# Swapping residues in a minibinder against an MpsC domain protein

The target was the Na+-translocating membrane potential-generating system MpsC domain-containing protein from Actinomycetes.

Target sequence: MADKQELFDAVVEILRRRYQISGLDSTAGTFDLRDEDRAVRVTLEPNLLKEYFSRLDEENSVLGLAEAQGDERDRVRLQYIIMLIQEYFESDTFLSLVEIRLDRSADGRVSLVRRRGTERRSFSLADMEGGFWWSDRPGT

Starting binder sequence: MTKEEELDKIQDSISPDLSIKEGVKIFKKAIEKIFPDPALITFLLLVFVRLFKRKKRGQKPSFKYVSIFLE

Backbone model:
């Protein structure tokens, strides 16, 4: 319980080094990832995050990579999921991405997936109450 | 040259005809000369496996998304 919340908090803290984070709900595991005029909902439901990391640890073992323990294992887990989030966000050249989320695939494995809008123009910044605040704050 | 560019060069030198395990062995040996941190090396090996699978499918993979961790 505490470990999955601590890992979620660490994901957010590392992403804040490069991106703006808003709309944070640590219970639901959701936040908005922002850069300039772009925003994407990220959903890392805590139980799925724990399962995702367990799967990643199994893949390490199958590949015969060095077994990390304790803090080293947690750093590898965090680095990998953050790298994927960054890749998905930065590779969205058509600006159609609306969500990056952990989800269970048909084979029962948890993976990080992308959701795109069904219509590009229906991607709505109006889902963010408060008008112009969605990307920048007015100057003081 | 950035560290991401060094990683890309090492990846480019590894034939996609090699098995995943053969490719990992070569890549690991090369990056151990650059990075002392075992956890970072393990992370980069995971990324290598992901990118090498894409290379086997004829894609042009890149390590550009690991930059946040290479400081």
């Amino acid at each position: 319980m505490a470990d999955k919340q601590e890992l979620f908090d660490a994901v957010v803290e590392i992403l804040r080094r490069r991106y703006q984070i808003s709309g944070l709900d640590s219970t639901a595991g959701t936040f908005d990832l922002r850069d300039e005029d772009r925003a994407v909902r990220v959903t890392l439901e805590p139980n799925l995050l724990k399962e995702y990391f367990s799967r990643l640890d199994e893949e390490n073992s199958v590949l015969g990579l060095a077994e990390a323990q304790g803090d080293e294992r947690d750093r590898v887990r965090l680095q990998y999921i953050i790298m994927l989030i960054q890749e998905y966000f930065e590779s969205d050249t058509f600006l159609s991405l609306v969500e990056i989320r952990l989800d269970r695939s048909a084979d029962g494995r948890v993976s990080l997936v992308r959701r795109r809008g069904t219509e590009r123009r229906s991607f709505s910044l109006a889902d963010m109450e408060g008008g112009f605040w969605w990307s920048d704050r007015p100057g003081t | 040259m950035t560290k991401e560019e060094e990683l890309d060069k090492i990846q480019d030198s590894i034939s996609p005809d090699l098995s995943i395990k053969e490719g990992v062995k070569i890549f690991k040996k090369a990056i151990e000369k650059i990075f002392p941190d075992p956890a970072l090396i393990t992370f980069l090996l995971l990324v290598f496996v992901r990118l090498f699978k894409r290379k086997k499918r004829g894609q042009k993979p890149s390590f550009k998304y690991v930059s946040i961790f290479l400081e």

All structures and binding outcomes here were computed, and only experiments could confirm them.

## The binder's third helix and C-terminal loop

The first mutant of the binder was Asp17Asn/Ser67Leu. Asp17 had no lasting contact with the target, while Ser67, in the C-terminal loop, grazed target Arg18 and Gln86. The pair was computed to be unfavorable. Neither new residue engaged the target, and losing so faint a contact explained little.

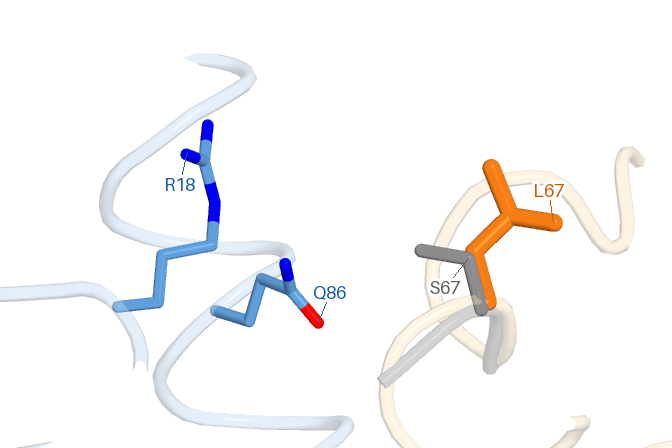
Binder swap Ser67Leu, with the old side chain gray, the new one orange, and target Arg18 and Gln86 blue. In every panel, a dashed line is a polar contact in that particular model; a bond that most other predictions lack is treated as absent in the text.

Thr42Phe/Leu45Phe/Leu46Tyr/Tyr65Arg put three aromatic rings on helix 3 and a charge in the loop. Thr42 had touched target Val76, Leu45 target Leu65, and Leu46 a pocket of target Leu56, Asn60, Leu65 and Tyr80. Tyr65 had covered target Gln86, Glu87 and Glu90. The modelled interface deteriorated severely, leaving no reliable placement for the binder. The added bulk may have crowded the helix off the surface.

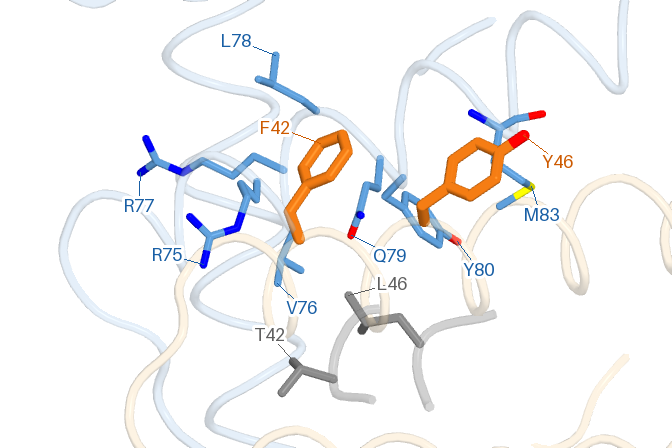
Leu46Tyr and Thr42Phe laid onto the parent's pose, near target Val76, Gln79 and Tyr80.

Leu45Gln/Tyr65Ile replaced the leucine beside target Leu65 and the ring over target Gln86, Glu87 and Glu90. It was computed to be strongly unfavorable. Gln45 still met target Leu65, while Ile65 touched target Met83 and Glu87. A polar amide against a leucine and the loss of a broad aromatic face were both plausible costs.

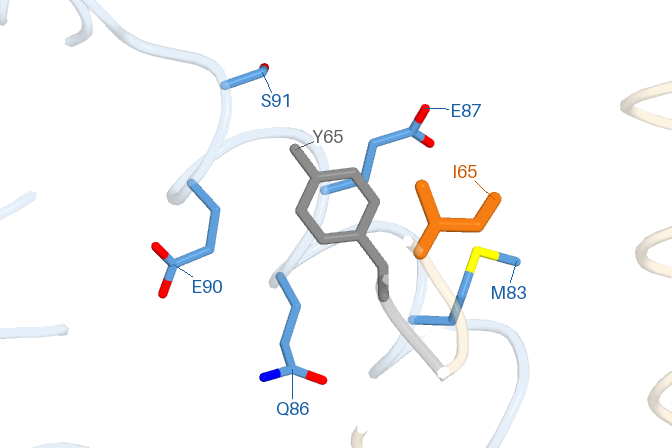
Tyr65Ile beside target Met83, Gln86, Glu87 and Glu90.

Phe43Leu/Arg50Leu/Val66Glu/Phe69Leu altered the residues around target Met83. Phe43 had rested against target Gln79, Tyr80 and Met83, and Phe69 against target Gln79, Ile82 and Met83, while Val66 brushed the methionine. Arg50 had touched target Leu84 and formed a salt bridge with target Glu87. The modelled interface deteriorated greatly, and no dependable complex emerged. Removing two rings and bringing a carboxylate near the methionine probably undermined a hydrophobic cluster.

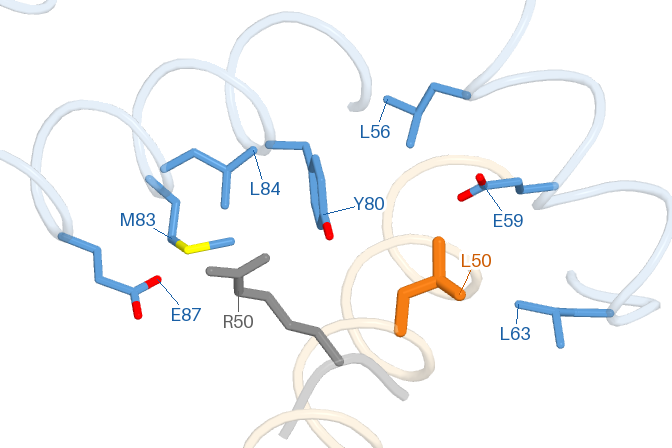
Arg50Leu laid onto the parent's pose, near target Tyr80, Leu84 and Glu87.

Arg50Val/Phe69Lys changed the partner of target Glu87 and the ring against target Ile82 and Met83. This mutant was computed to be highly unfavorable, with no trustworthy binding pose. Valine could offer the glutamate no polar partner, and lysine was likely costly to bury on a nonpolar patch.

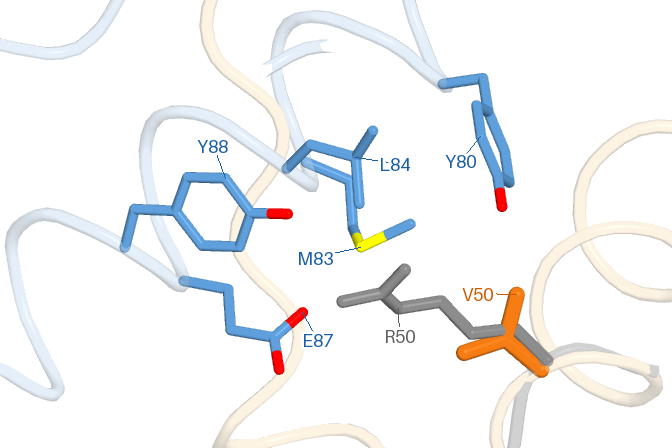
Arg50Val laid onto the parent's pose, facing target Leu84 and Glu87.

Arg50Tyr/Gln59Phe replaced the same arginine at target Leu84 and Glu87, along with a loop glutamine that had no steady partner. The modelled interface improved, and this mutant became the parent sequence. Tyr50 lay against target Tyr80, Leu84 and Glu87 and hydrogen-bonded to the glutamate, while Phe59 stayed unengaged. The binder shifted, bringing Ile20 and Lys21 of helix 2 onto target Leu63, and Val24 onto target Leu65. Some contacts lapsed, including the salt bridge from Arg54 to target Glu87. Tyrosine probably suited this mixed site by supplying both a ring and a hydroxyl, although the swap was not tested alone.

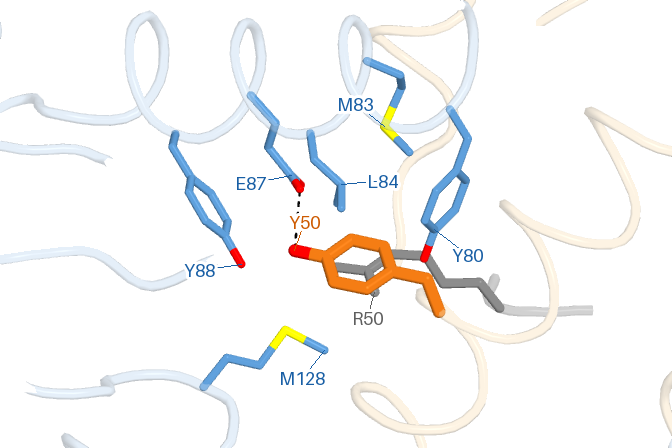
Arg50Tyr among target Tyr80, Met83, Leu84 and Glu87.

## The flanking helices and loops

In Ile20Gln/Lys21Ile/Phe43Val/Phe69Val, the first two positions had touched target Leu63, with Lys21 also hydrogen-bonding to the backbone of target Val62. Both phenylalanines had met target Gln79 and Met83. The modelled interface deteriorated sharply, and the binder's position became uncertain. Valines were probably too short to replace the rings, though the helix 2 swaps may have contributed.

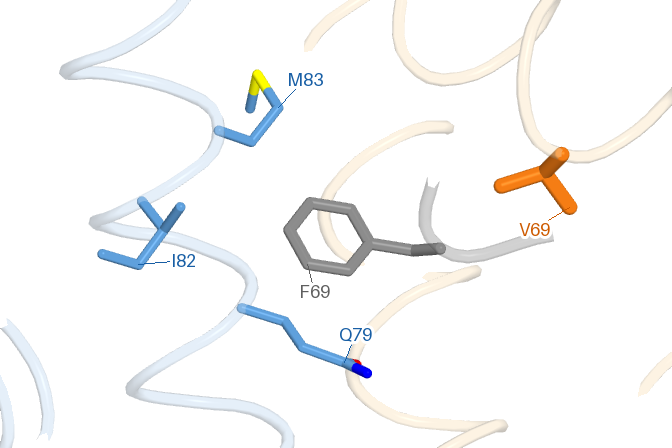
Phe69Val laid onto the parent's pose, beside target Gln79, Ile82 and Met83.

Gln11Phe/Glu71Asp involved helix 1 and the C terminus, at positions lacking any stable target contact. The result was computed to be unfavorable. The new residues also stayed clear, but helix 2 lost packing against target Leu63 and Glu67, even as Leu46 regained target Leu65 and Arg54 its salt bridge. No direct contact accounted for this.

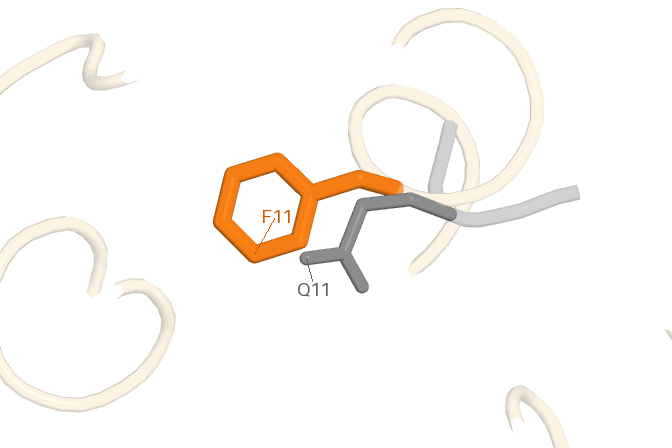
Gln11Phe, with no target residue close enough to draw.

Next came Arg54Gln/Phe69Thr. Arg54 had sat near the similarly charged target Arg114, and Phe69 against target Gln79, Ile82 and Met83. A large deterioration of the modelled interface followed. Gln54 found no partner, while Thr69 kept target Gln79 and Ile82 and made a backbone hydrogen bond to the glutamine, but missed Met83. Binder Lys28 also lost its salt bridge to target Glu67. These losses apparently outweighed any relief from repulsion.

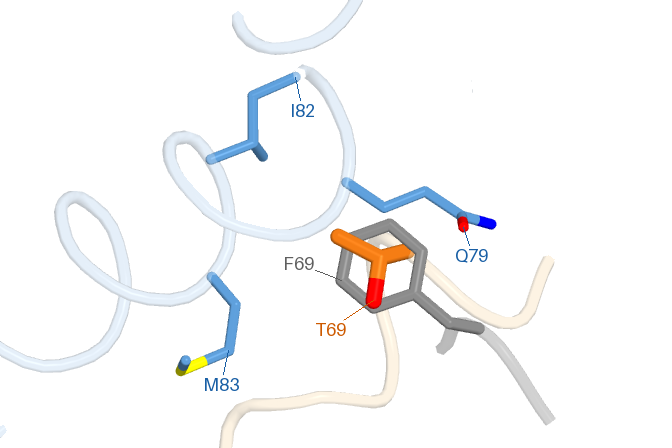
Phe69Thr next to target Gln79, Ile82 and Met83.

Asp37Glu/Ala39Tyr/Thr42Phe/Tyr65Ser mostly altered the start of helix 3 and the loop entering it. Asp37 had paired with target Arg75 close to target Glu72, which Ala39 touched. Thr42 had met target Ala68 and Val76 and hydrogen-bonded to the target backbone at Glu67 and Ala68, and Tyr65 had covered target Gln86, Glu87 and Glu90. The combination was computed to be very unfavorable and gave no credible pose. Crowding, the missing threonine hydroxyl and the lost loop ring could each have mattered.

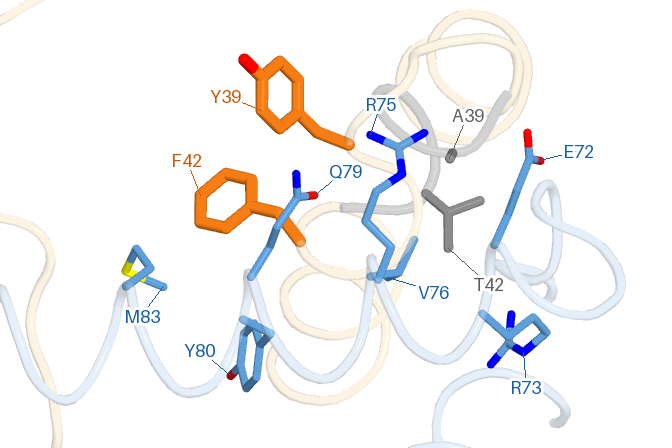
Thr42Phe and Ala39Tyr laid onto the parent's pose, near target Glu72, Arg75 and Val76.

Ala39Tyr/Tyr65Asn enlarged the residue at target Glu72 and shrank the one over target Gln86, Glu87 and Glu90. The modelled interface deteriorated. In a shifted pose, Tyr39 added target Ala68, and Asn65 touched target Gln86 and hydrogen-bonded to Glu87 without reaching Glu90. The gains seemingly could not offset the reduced coverage and a broken salt bridge from Lys28 to target Glu67.

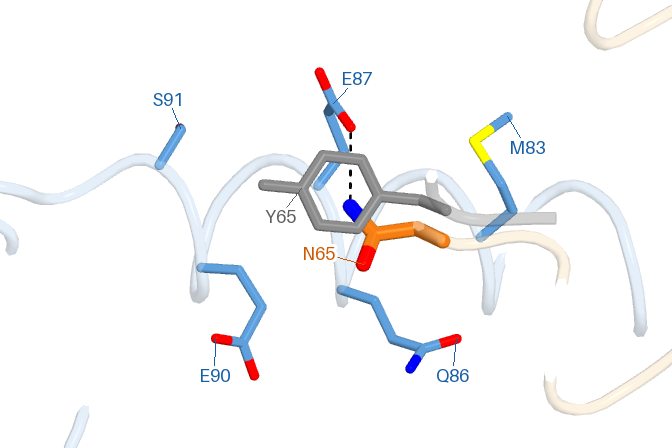
Tyr65Asn beside target Gln86, Glu87 and Glu90.

Asp37Asn/Phe69Gly neutralized the partner of target Arg75 and removed the side chain on target Gln79, Ile82 and Met83. It was computed to be strongly unfavorable, and the binder could not be placed with confidence. Glycine presumably left the patch bare and the loop looser, while asparagine could not sustain a salt bridge.

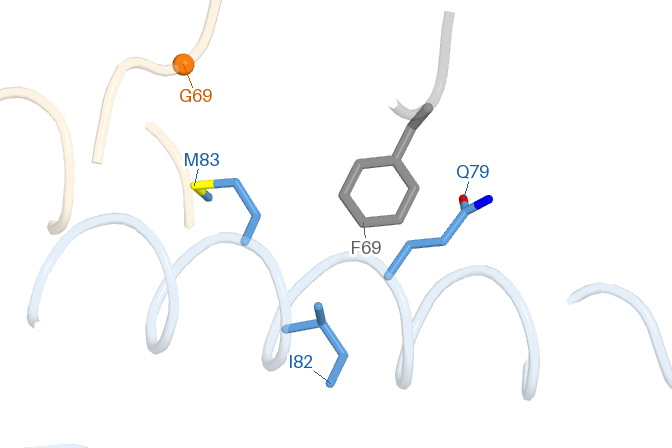
Phe69Gly laid onto the parent's pose, by target Gln79, Ile82 and Met83.

## Around the target's Leu65 loop

Pro38Lys/Thr42Tyr/Leu45Val/Phe59Gln changed the proline at target Glu67, the threonine bonded to the target backbone, the leucine at target Leu65 and the unengaged Phe59. With these swaps the modelled interface deteriorated. Tyr42 spread across target Leu65, Ala66, Ala68 and Val76, Val45 kept target Leu65, and the other two made no lasting contact. Arg54 regained its salt bridge, but Lys28 lost its own and the threonine's hydrogen bonds vanished. Broader packing may have been a poor trade for those polar links.

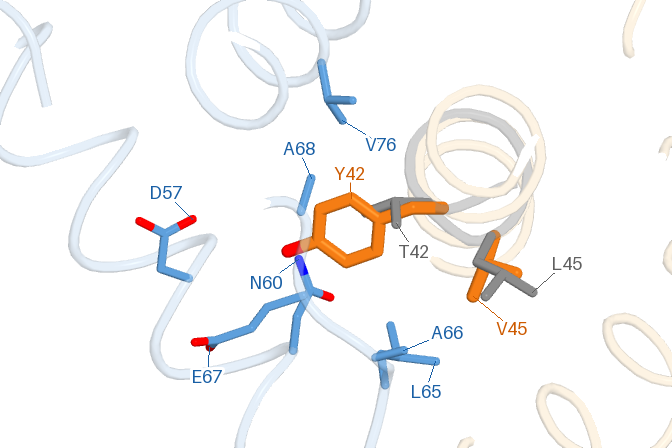
Thr42Tyr and Leu45Val near target Leu65, Ala66, Ala68 and Val76.

Leu46Phe/Phe69Leu exchanged two hydrophobic residues, the first facing target Leu56, Asn60 and Tyr80 and the second target Gln79, Ile82 and Met83. The exchange was computed to be highly unfavorable. Yet Phe46 added target Leu65 and Val76, and Leu69 kept the same neighbors. The contacts did not explain the result, which may have reflected a poorer fit in shape.

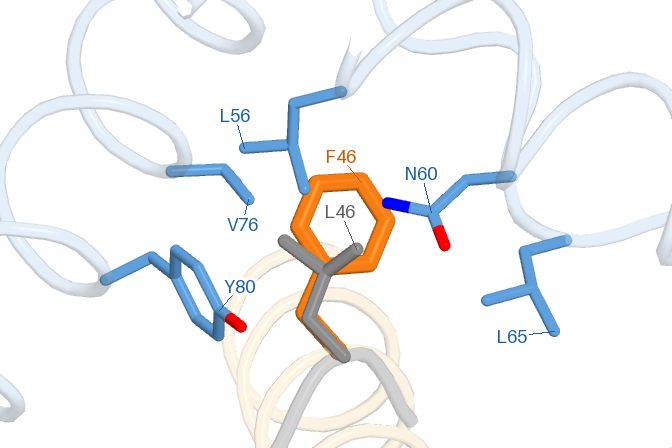
Leu46Phe among target Leu56, Asn60, Leu65, Val76 and Tyr80.

Pro38Glu/Leu46Val replaced the proline touching target Glu67 and shortened the leucine against target Leu56, Asn60 and Tyr80. The modelled interface deteriorated greatly. Glu38 only skimmed target Glu72, and Val46 met target Leu63, Val76 and Tyr80 in a shifted pose that drew helix 2 off target Leu63 and Leu65. Valine probably underfilled the pocket, and the acidic surroundings may have disfavored glutamate.

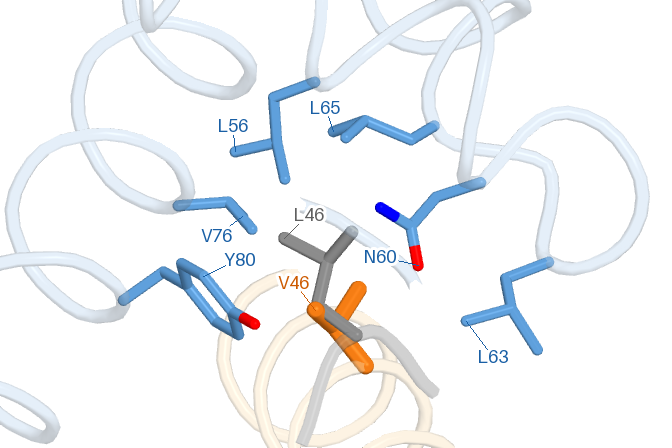
Leu46Val with target Leu56, Asn60, Leu63, Val76 and Tyr80.

## Target Glu67, Glu87 and their neighbors

Lys28Tyr/Arg57Ile removed two positive charges: Lys28 had formed a salt bridge with target Glu67, while Arg57 had no regular partner. The pair was computed to be very unfavorable. Neither replacement held a contact, and the binder moved, separating Val24 from target Leu65 and Pro38 from target Glu67. The lysine may have helped to seat helix 2.

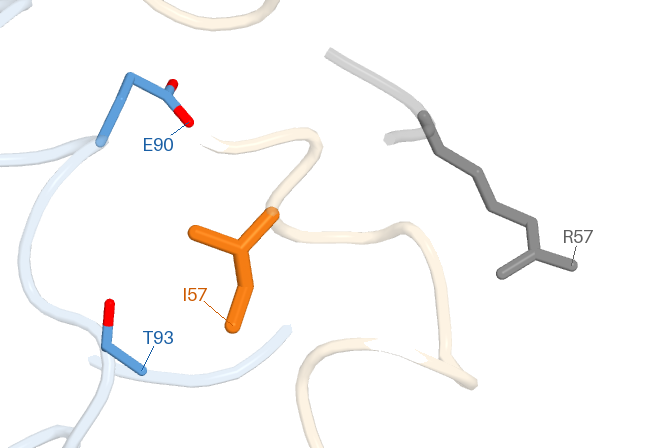
Arg57Ile, with the parent binder laid onto the new pose, near target Glu90 and Thr93.

Glu6Lys/Tyr50Arg reversed a noncontacting charge on helix 1 and restored arginine where tyrosine had met target Tyr80, Leu84 and Glu87. The modelled interface deteriorated. Arg50 touched target Leu84, paired with target Glu87 and hydrogen-bonded to the backbone of target Glu129, but lacked the Tyr80 contact. Helix 2 lost its packing against target Leu63 and Leu65. This mirrored the earlier gain, supporting the inference that Tyr50 favored a pose engaging both helices.

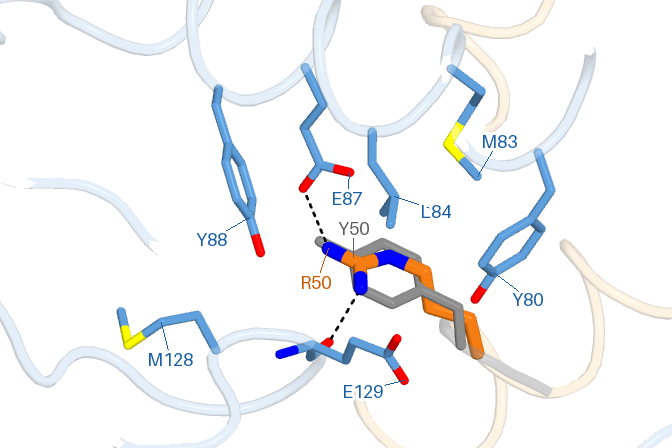
Tyr50Arg among target Tyr80, Leu84, Glu87 and Glu129.

In Glu4Leu/Pro38Lys/Leu45Ala/Arg54Lys, Glu4 had been free of the target, Pro38 had touched target Glu67, Leu45 had met target Leu65, and Arg54 had lain near target Arg114. The mutant was computed to be favorable and became the parent sequence. Leu4 stayed free, Lys38 grazed target Glu67, Ala45 still reached target Leu65, and Lys54 formed a salt bridge with target Glu87. Binder Glu32 no longer sat close to target Glu67, although Thr42 lost its hydrogen bond there. Better charge pairing was a plausible cause, but no single swap could be credited.

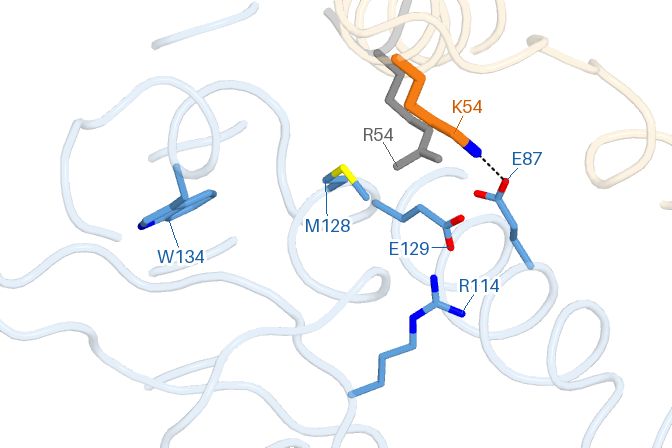
Arg54Lys with target Glu87, Arg114, Met128 and Glu129.

Lys28Tyr/Leu46Tyr/Phe59Ile/Glu71Ser was built on that parent sequence. There, Lys28 touched target Leu65 and paired with target Glu67, Leu46 filled its pocket, Phe59 had settled against target Leu125 and Met128, and Glu71 was unengaged. The modelled interface deteriorated severely, with no reliable pose remaining. Tyrosine was probably too large and polar for the pocket, though the lost salt bridge and Phe59 ring could also have counted.

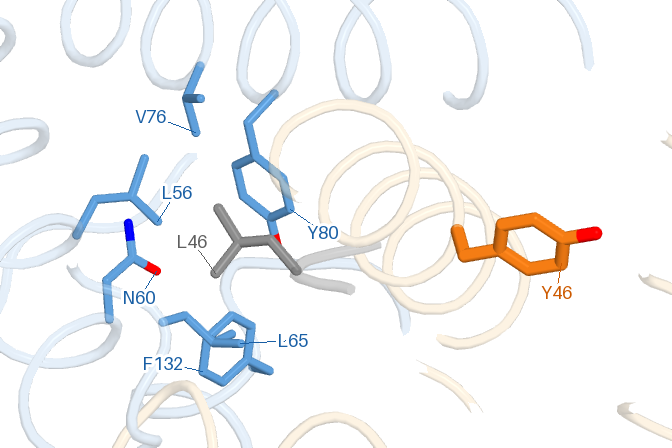
Leu46Tyr laid onto the parent's pose, among target Leu56, Asn60, Leu65 and Tyr80.

## The interface as a whole

The best design carried Glu4Leu/Pro38Lys/Leu45Ala/Arg50Tyr/Arg54Lys/Gln59Phe and was computed to be far more favorable than the start.

Final binder sequence: MTKLEELDKIQDSISPDLSIKEGVKIFKKAIEKIFPDKALITFLALVFVYLFKKKKRGFKPSFKYVSIFLE

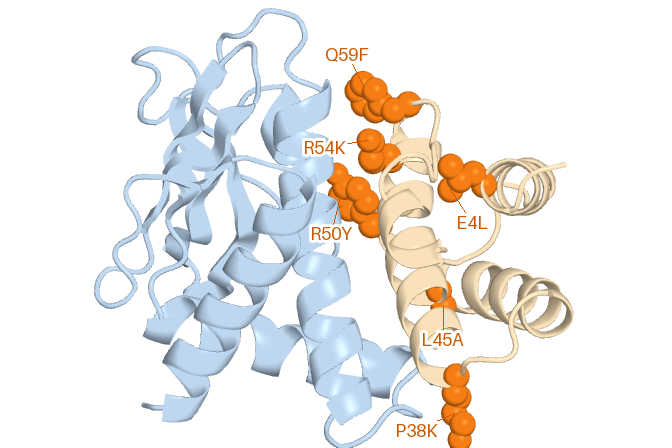
The final complex, with the target pale blue, the binder pale orange and side chains that differ from the start as orange spheres.

The predictions favored a closely fitted hydrophobic center, with binder Leu46 in the pocket of target Leu56, Asn60, Leu65 and Tyr80, and binder Phe43 and Phe69 around target Met83. Near target Glu87 they favored tyrosines at binder positions 50 and 65, with Lys54 as a charged partner. Nonpolar Ile20 and Val24 on helix 2 covered target Leu63 and Leu65, while Lys28 and Asp37 complemented target Glu67 and Arg75. Compact side chains sufficed at binder positions 39, 42 and 45.

The models disfavored every mutant that replaced binder Leu46, Tyr65 or Phe69, put a ring at position 39 or 42, or removed the charge of Lys28. Because swaps always came in groups, these preferences remained inferences from recurring patterns.